The target is an HTH ArsR-type domain-containing protein from Bacillales, and the sequence used may cover just one domain of it.

Target sequence: MELIQTMSEHFKLLGDKSRLTILALLREKELCVCDIVEILQMSQPSISQHLRKLKDAGLVSETRKKQWIYYSLNIGDKPHIQTVLEHIPSLKSKLDELENNKDRCC

Starting binder, a 118-residue nanobody: EVQLVESGGGLVQPGRSLTLSCAASGFKVPWNYVGWYRQAPGKQRELVAAIFGSRIKYADSVKGRFTISRDNAKNSIYLQMNSLRPEDTALYYCARSVTPQYEAPDVWGQGTQVTVSS

The site on the target combines helical residues (Leu26 to Glu28, Gln82, Leu85, Glu86, Lys92), strand residues (Thr63, Lys65, Ser72, Leu73) and loops (Lys29, Glu30, Asn74 to Gly76). Numbering is sequential along each chain, with no antibody scheme applied. All structures and binding outcomes here are computational estimates, and none has been measured.

Problem: Does the V98K variant hold onto the target as well as the starting design?

Solution: Yes, and it is predicted to hold far better. In CDR3, Val98 rests against target Gly76, whereas Lys98 has no lasting contact. Binder Ser54 gains packing on target Lys92, but the contacts do not readily explain so large a gain. This variant becomes the current lead.

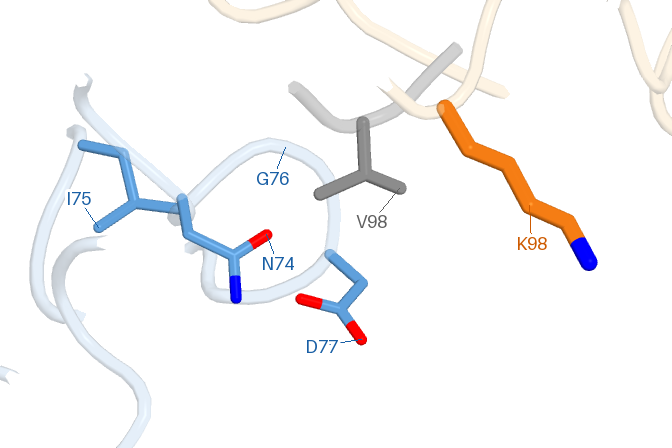
V98K beside target Asn74 to Asp77, with the old side chain gray, the new one orange and target residues blue. These views use one predicted model apiece and draw its polar contacts as dashes; the text counts only contacts that most of the models share.

Problem: How would P30R change the current lead's engagement with the target?

Solution: It strengthens predicted engagement. Pro30 in CDR1 has no steady partner, while Arg30 hydrogen-bonds to the backbone of target Arg27. Binder Asn32 adds a bond to the backbone of target Gly76, although binder Ser54 leaves target Lys92. The new bonds plausibly outweigh that loss, and P30R is carried forward.

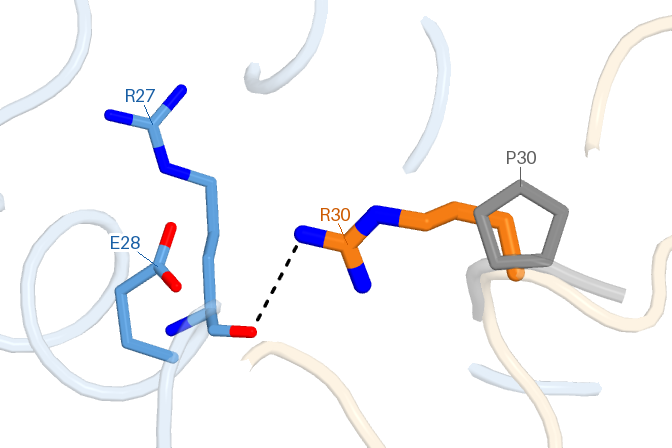
P30R beside target Arg27 and Glu28.

Problem: How is binding affected by F52Y?

Solution: Negatively, in the prediction. Phe52 in CDR2 packs against target Leu73, but Tyr52 only grazes that residue and target Leu26 to Glu28. The added hydroxyl may disturb a snug hydrophobic fit, and Phe52 stays.

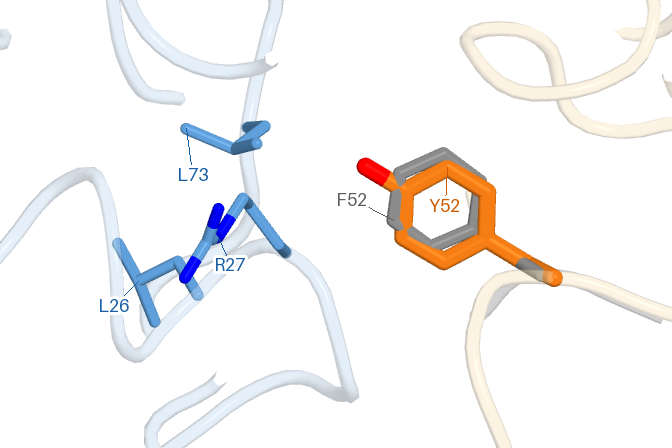
F52Y beside target Leu26, Arg27 and Leu73.

Problem: Does pairing Y33A with R55E help or hurt?

Solution: It hurts predicted binding badly. In CDR1, Ala33 loses the hydrogen bond from Tyr33 to the backbone of target Leu73, and binder Phe52 comes off that leucine. In CDR2, Arg55 has a backbone bond with target Glu28 and a salt bridge with target Glu30, while Glu55 merely leans on target Lys29. Either edit could be responsible, and neither is kept.

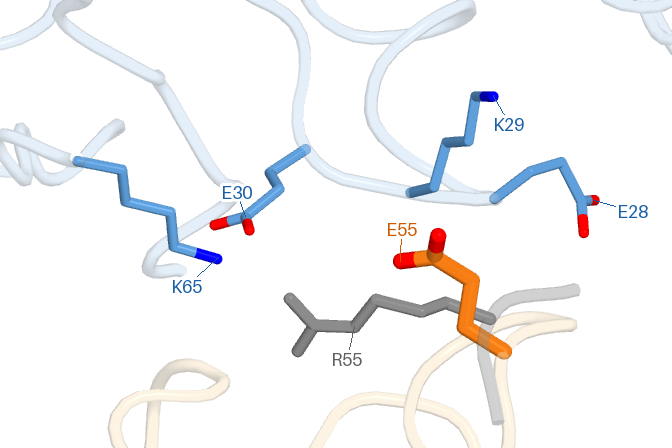
R55E beside target Glu28, Lys29, Glu30 and Lys65.

Problem: How do R55S and P100A together change affinity for the target?

Solution: They are predicted to raise it. Binder Ser55 keeps the backbone bond with target Glu28 and packs against target Lys29. It gives up the salt bridge with target Glu30, but also removes a positive charge near target Lys65. In CDR3, Ala100 only brushes target Ser72, where Pro100 packs, and Gln101 gains a hydrogen bond to target Glu30. Less repulsion or a freer loop could contribute, and both edits join the current lead.

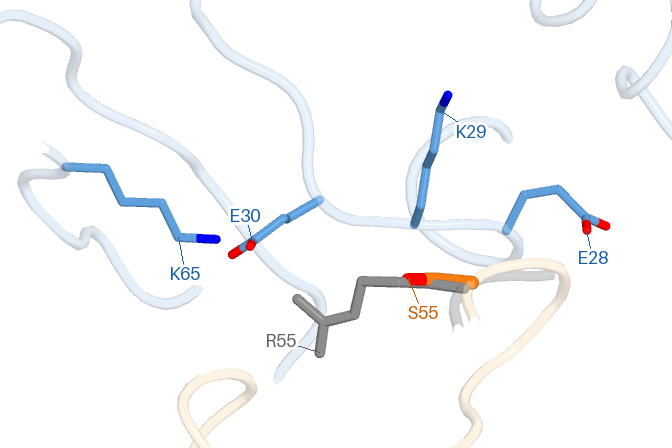
R55S beside target Glu28, Lys29, Glu30 and Lys65.

Problem: If a variant with W31Y and S54A were made, would it lose grip on the target?

Solution: Yes, its grip is expected to loosen. Trp31 in CDR1 lies against target Arg27, Leu73, Ile75, Gln82, Leu85 and Glu86, hydrogen-bonding to the last. The smaller Tyr31 loses that bond and both leucines. In CDR2, Ala54 retains only the backbone-to-backbone bond among those Ser54 makes with target Glu28. Both losses may matter, and the pair is dropped.

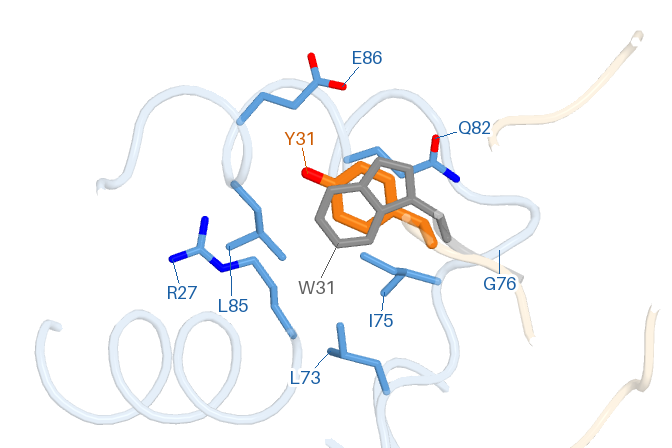
W31Y among target Arg27, Leu73, Ile75, Gln82, Leu85 and Glu86.

Problem: With G53L and S54G, does the binder still hold on as well?

Solution: No, its modelled hold is far weaker. Gly53 in CDR2 skims target Arg27 and Glu28, whereas Leu53 presses on target Arg27 and Leu73. Binder Gly54 keeps only its backbone pairing with target Glu28, while binder Arg30 and Ser55 lose their hydrogen bonds. Crowding or the missing serine hydroxyl may be to blame. The current lead stands.

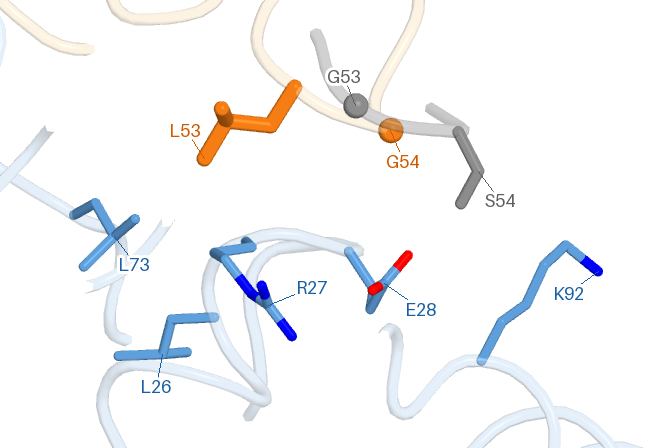
G53L and S54G beside target Arg27, Glu28 and Leu73.

Problem: How would W31Q change engagement with the target?

Solution: It greatly weakens predicted engagement. The variant cannot be placed reliably, so its contacts are unknown. Glutamine presumably cannot replace the broad ring that covers target Leu73, Ile75 and Leu85. Binder Trp31 stays.

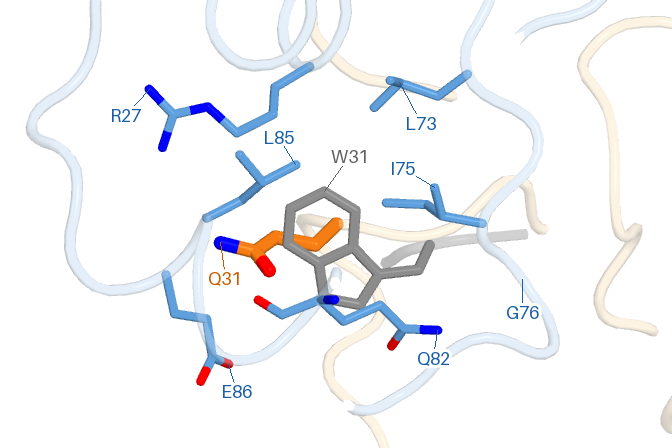
W31Q with target Leu73, Ile75, Leu85 and Glu86.

Problem: How is binding affected by R30D?

Solution: Negatively, as computed. Binder Asp30 replaces the arginine's bond to the backbone of target Arg27 with a salt bridge and a bond from its own backbone to that residue. Binder Ser54 gains packing on target Lys92 but loses a bond to target Glu28. The attractive charge pair apparently fails to repay the rearrangement, so binder Arg30 remains.

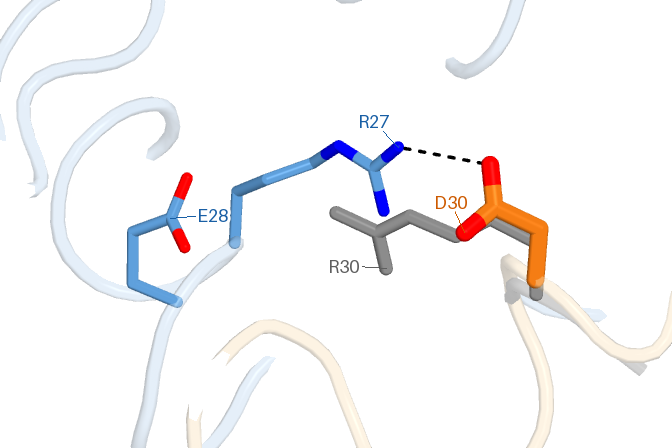
R30D beside target Arg27 and Glu28.

Problem: Does Y33N help or hurt?

Solution: It hurts considerably in the model and is set aside. Binder Asn33 is polar but probably too short to reach the backbone of target Leu73 as tyrosine does. The binder shifts, and its Arg30, Trp31 and Phe52 lose contacts with target Arg27, Leu85 and Leu73, respectively.

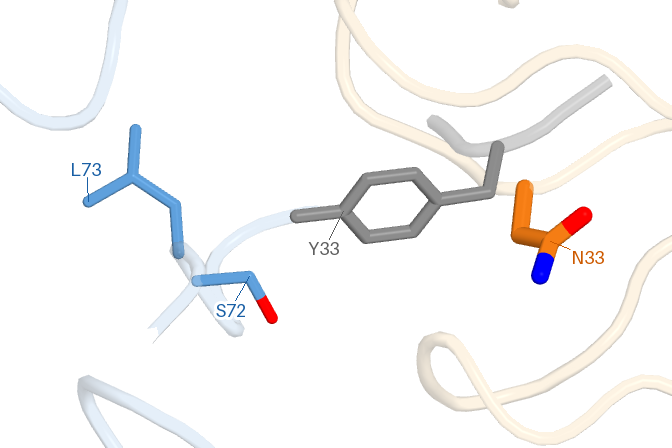
Y33N beside target Ser72 and Leu73.

Problem: How does G53N change affinity for the target?

Solution: It lowers predicted affinity sharply. Binder Asn53 packs against target Arg27 and Glu28, which glycine hardly reaches, and bonds to the arginine's backbone. However, binder Arg30 loses its own bond there, and binder Ser54 trades some bonds with target Glu28 for one to its backbone. A side chain here seems to displace its neighbours, so the glycine stays.

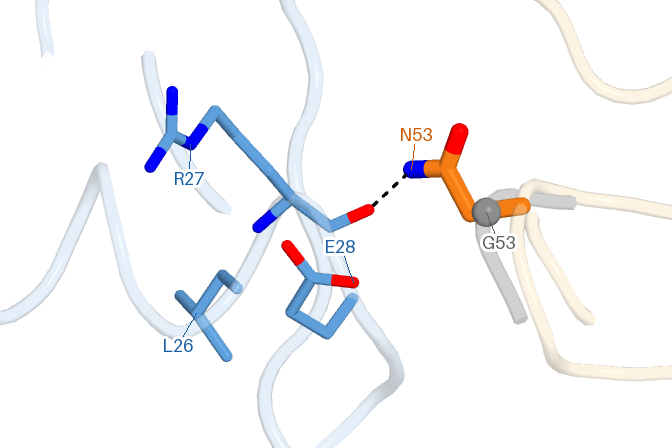
G53N beside target Leu26, Arg27 and Glu28.

Problem: Would a variant with Y33A alone lose grip on the target?

Solution: Yes, its predicted grip is much looser, and it is not kept. The bond to the backbone of target Leu73 disappears, and binder Arg30, Trp31 and Phe52 lose the same contacts as with Y33N. Y33A could therefore account for the earlier result with R55E, whose own effect remains unknown.

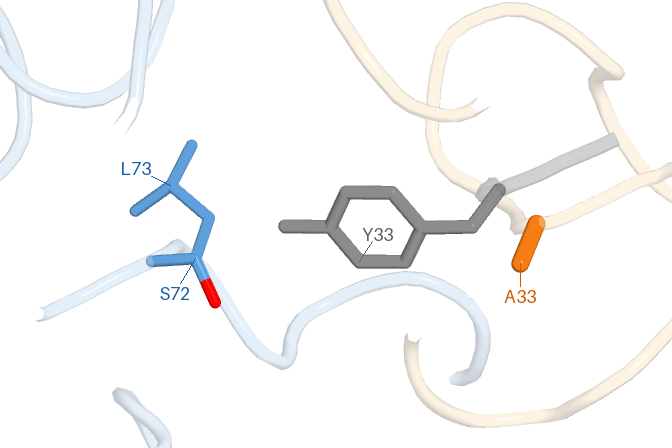
Y33A beside target Ser72 and Leu73.

Problem: Does the Y33L variant hold on as well as the current lead?

Solution: No, it is expected to hold far less well. Binder Leu33 has no hydroxyl to offer the backbone of target Leu73 and finds no other steady partner. Binder Arg30 and Gln101 lose hydrogen bonds, and binder Phe52 loses its packing. Hydrophobic bulk alone seems insufficient, and the edit is dropped.

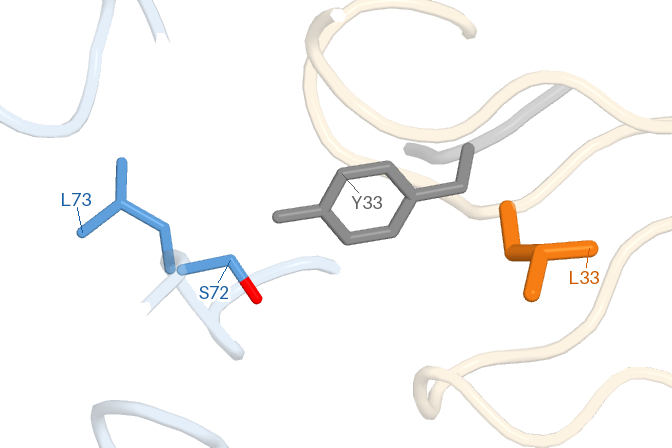
Y33L beside target Ser72 and Leu73.

Problem: How would W31T change the binder's engagement?

Solution: It weakens modelled engagement severely. As with glutamine, no trustworthy bound arrangement emerges. Threonine is probably too small to span the patch between target Leu73 and Glu86, and the current lead keeps its tryptophan.

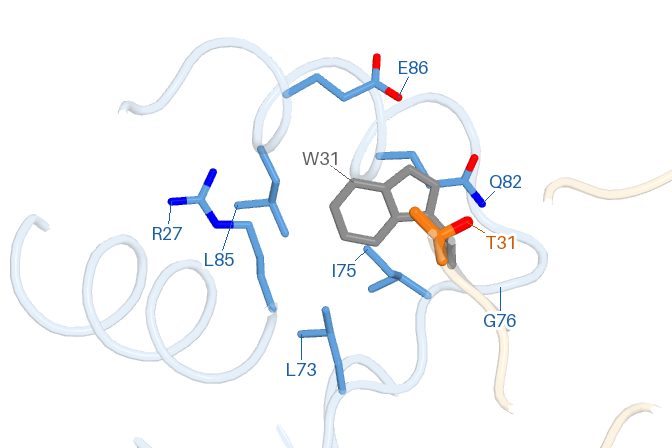
W31T overlaid on the current lead's pose, with target Leu73, Ile75, Leu85 and Glu86.

Problem: How is binding affected by F52Y together with A100S?

Solution: Very negatively, by prediction. Binder Tyr52 swaps packing on target Leu73 for bonds to the backbones of target Leu26 and Leu73 and contact with target Glu28 and Lys29. Binder Ser100, like alanine, makes only glancing contact. In CDR1, Lys28 and Trp31 lose their polar links to target Glu86, and Asn32 its bond to target Gly76. Those losses may outweigh the new bonds, and neither edit is kept.

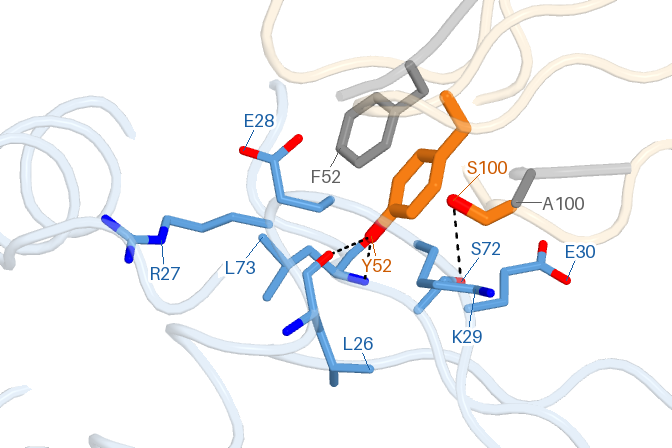
F52Y and A100S beside target Leu26 to Glu30, Ser72 and Leu73.

Problem: Does Y33V help or hurt?

Solution: It hurts computed binding greatly. The short, nonpolar Val33 loses the bond to target Leu73, while binder Arg30 lets go of target Arg27 and binder Ser55 of target Glu28 and Lys29. Tyrosine, which stays, appears to support the surrounding interface as well as making its own bond.

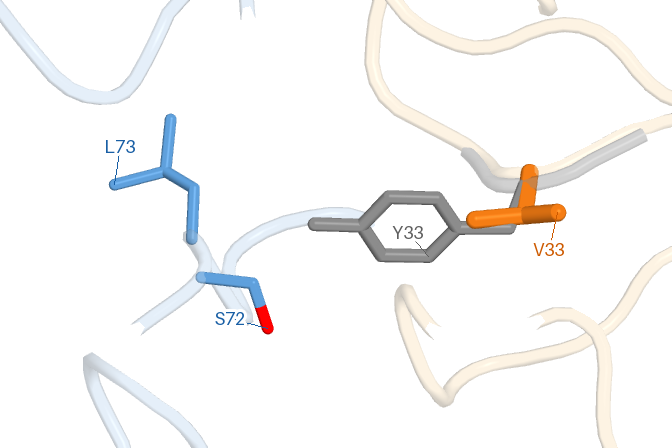
Y33V beside target Ser72 and Leu73.

Problem: How do N32Q and G53D together change affinity?

Solution: They are predicted to lower it steeply, and the variant has no dependable placement. Lengthening binder Asn32 may spoil its packing and hydrogen bond at target Gly76, while binder Asp53 may crowd or repel target Glu28. The effects cannot be separated, and both edits are discarded.

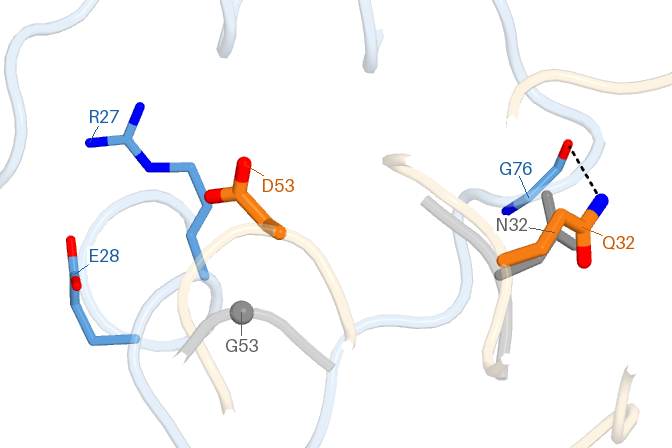
N32Q and G53D with target Arg27, Glu28 and Gly76.

The best design overall carries P30R, R55S, V98K and P100A. Its interface is modelled with confidence, and its predicted binding is far better than that of the starting design.

Final sequence: EVQLVESGGGLVQPGRSLTLSCAASGFKVRWNYVGWYRQAPGKQRELVAAIFGSSIKYADSVKGRFTISRDNAKNSIYLQMNSLRPEDTALYYCARSKTAQYEAPDVWGQGTQVTVSS

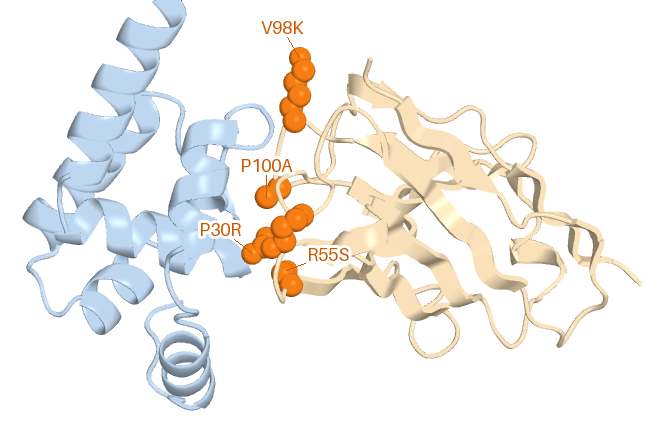
The final complex, with the target pale blue, the binder pale orange and side chains that differ from the start as orange spheres.

The predictions favor an interface centred on CDR1 and CDR2. Aromatic binder residues gather around target Leu73: Trp31 covers the hydrophobic patch and bonds to target Glu86, Tyr33 reaches the leucine's backbone, and Phe52 supplies a nonpolar ring. Around them, binder Lys28 pairs with target Glu86, binder Arg30 and Asn32 bond to the target backbone, and small serines at binder positions 54 and 55 hold target Glu28. In CDR3, the predictions prefer lysine to valine at 98, and favor Ala100 in combination with Ser55, with binder Gln101 bonding to target Glu30 and Thr63.

They argue against smaller side chains at binder positions 31 and 33, a hydroxyl on the ring at 52, aspartate at 30 and added bulk at Gly53. On this target, a new contact is seldom predicted to pay if it disrupts the hydrogen bonds around it.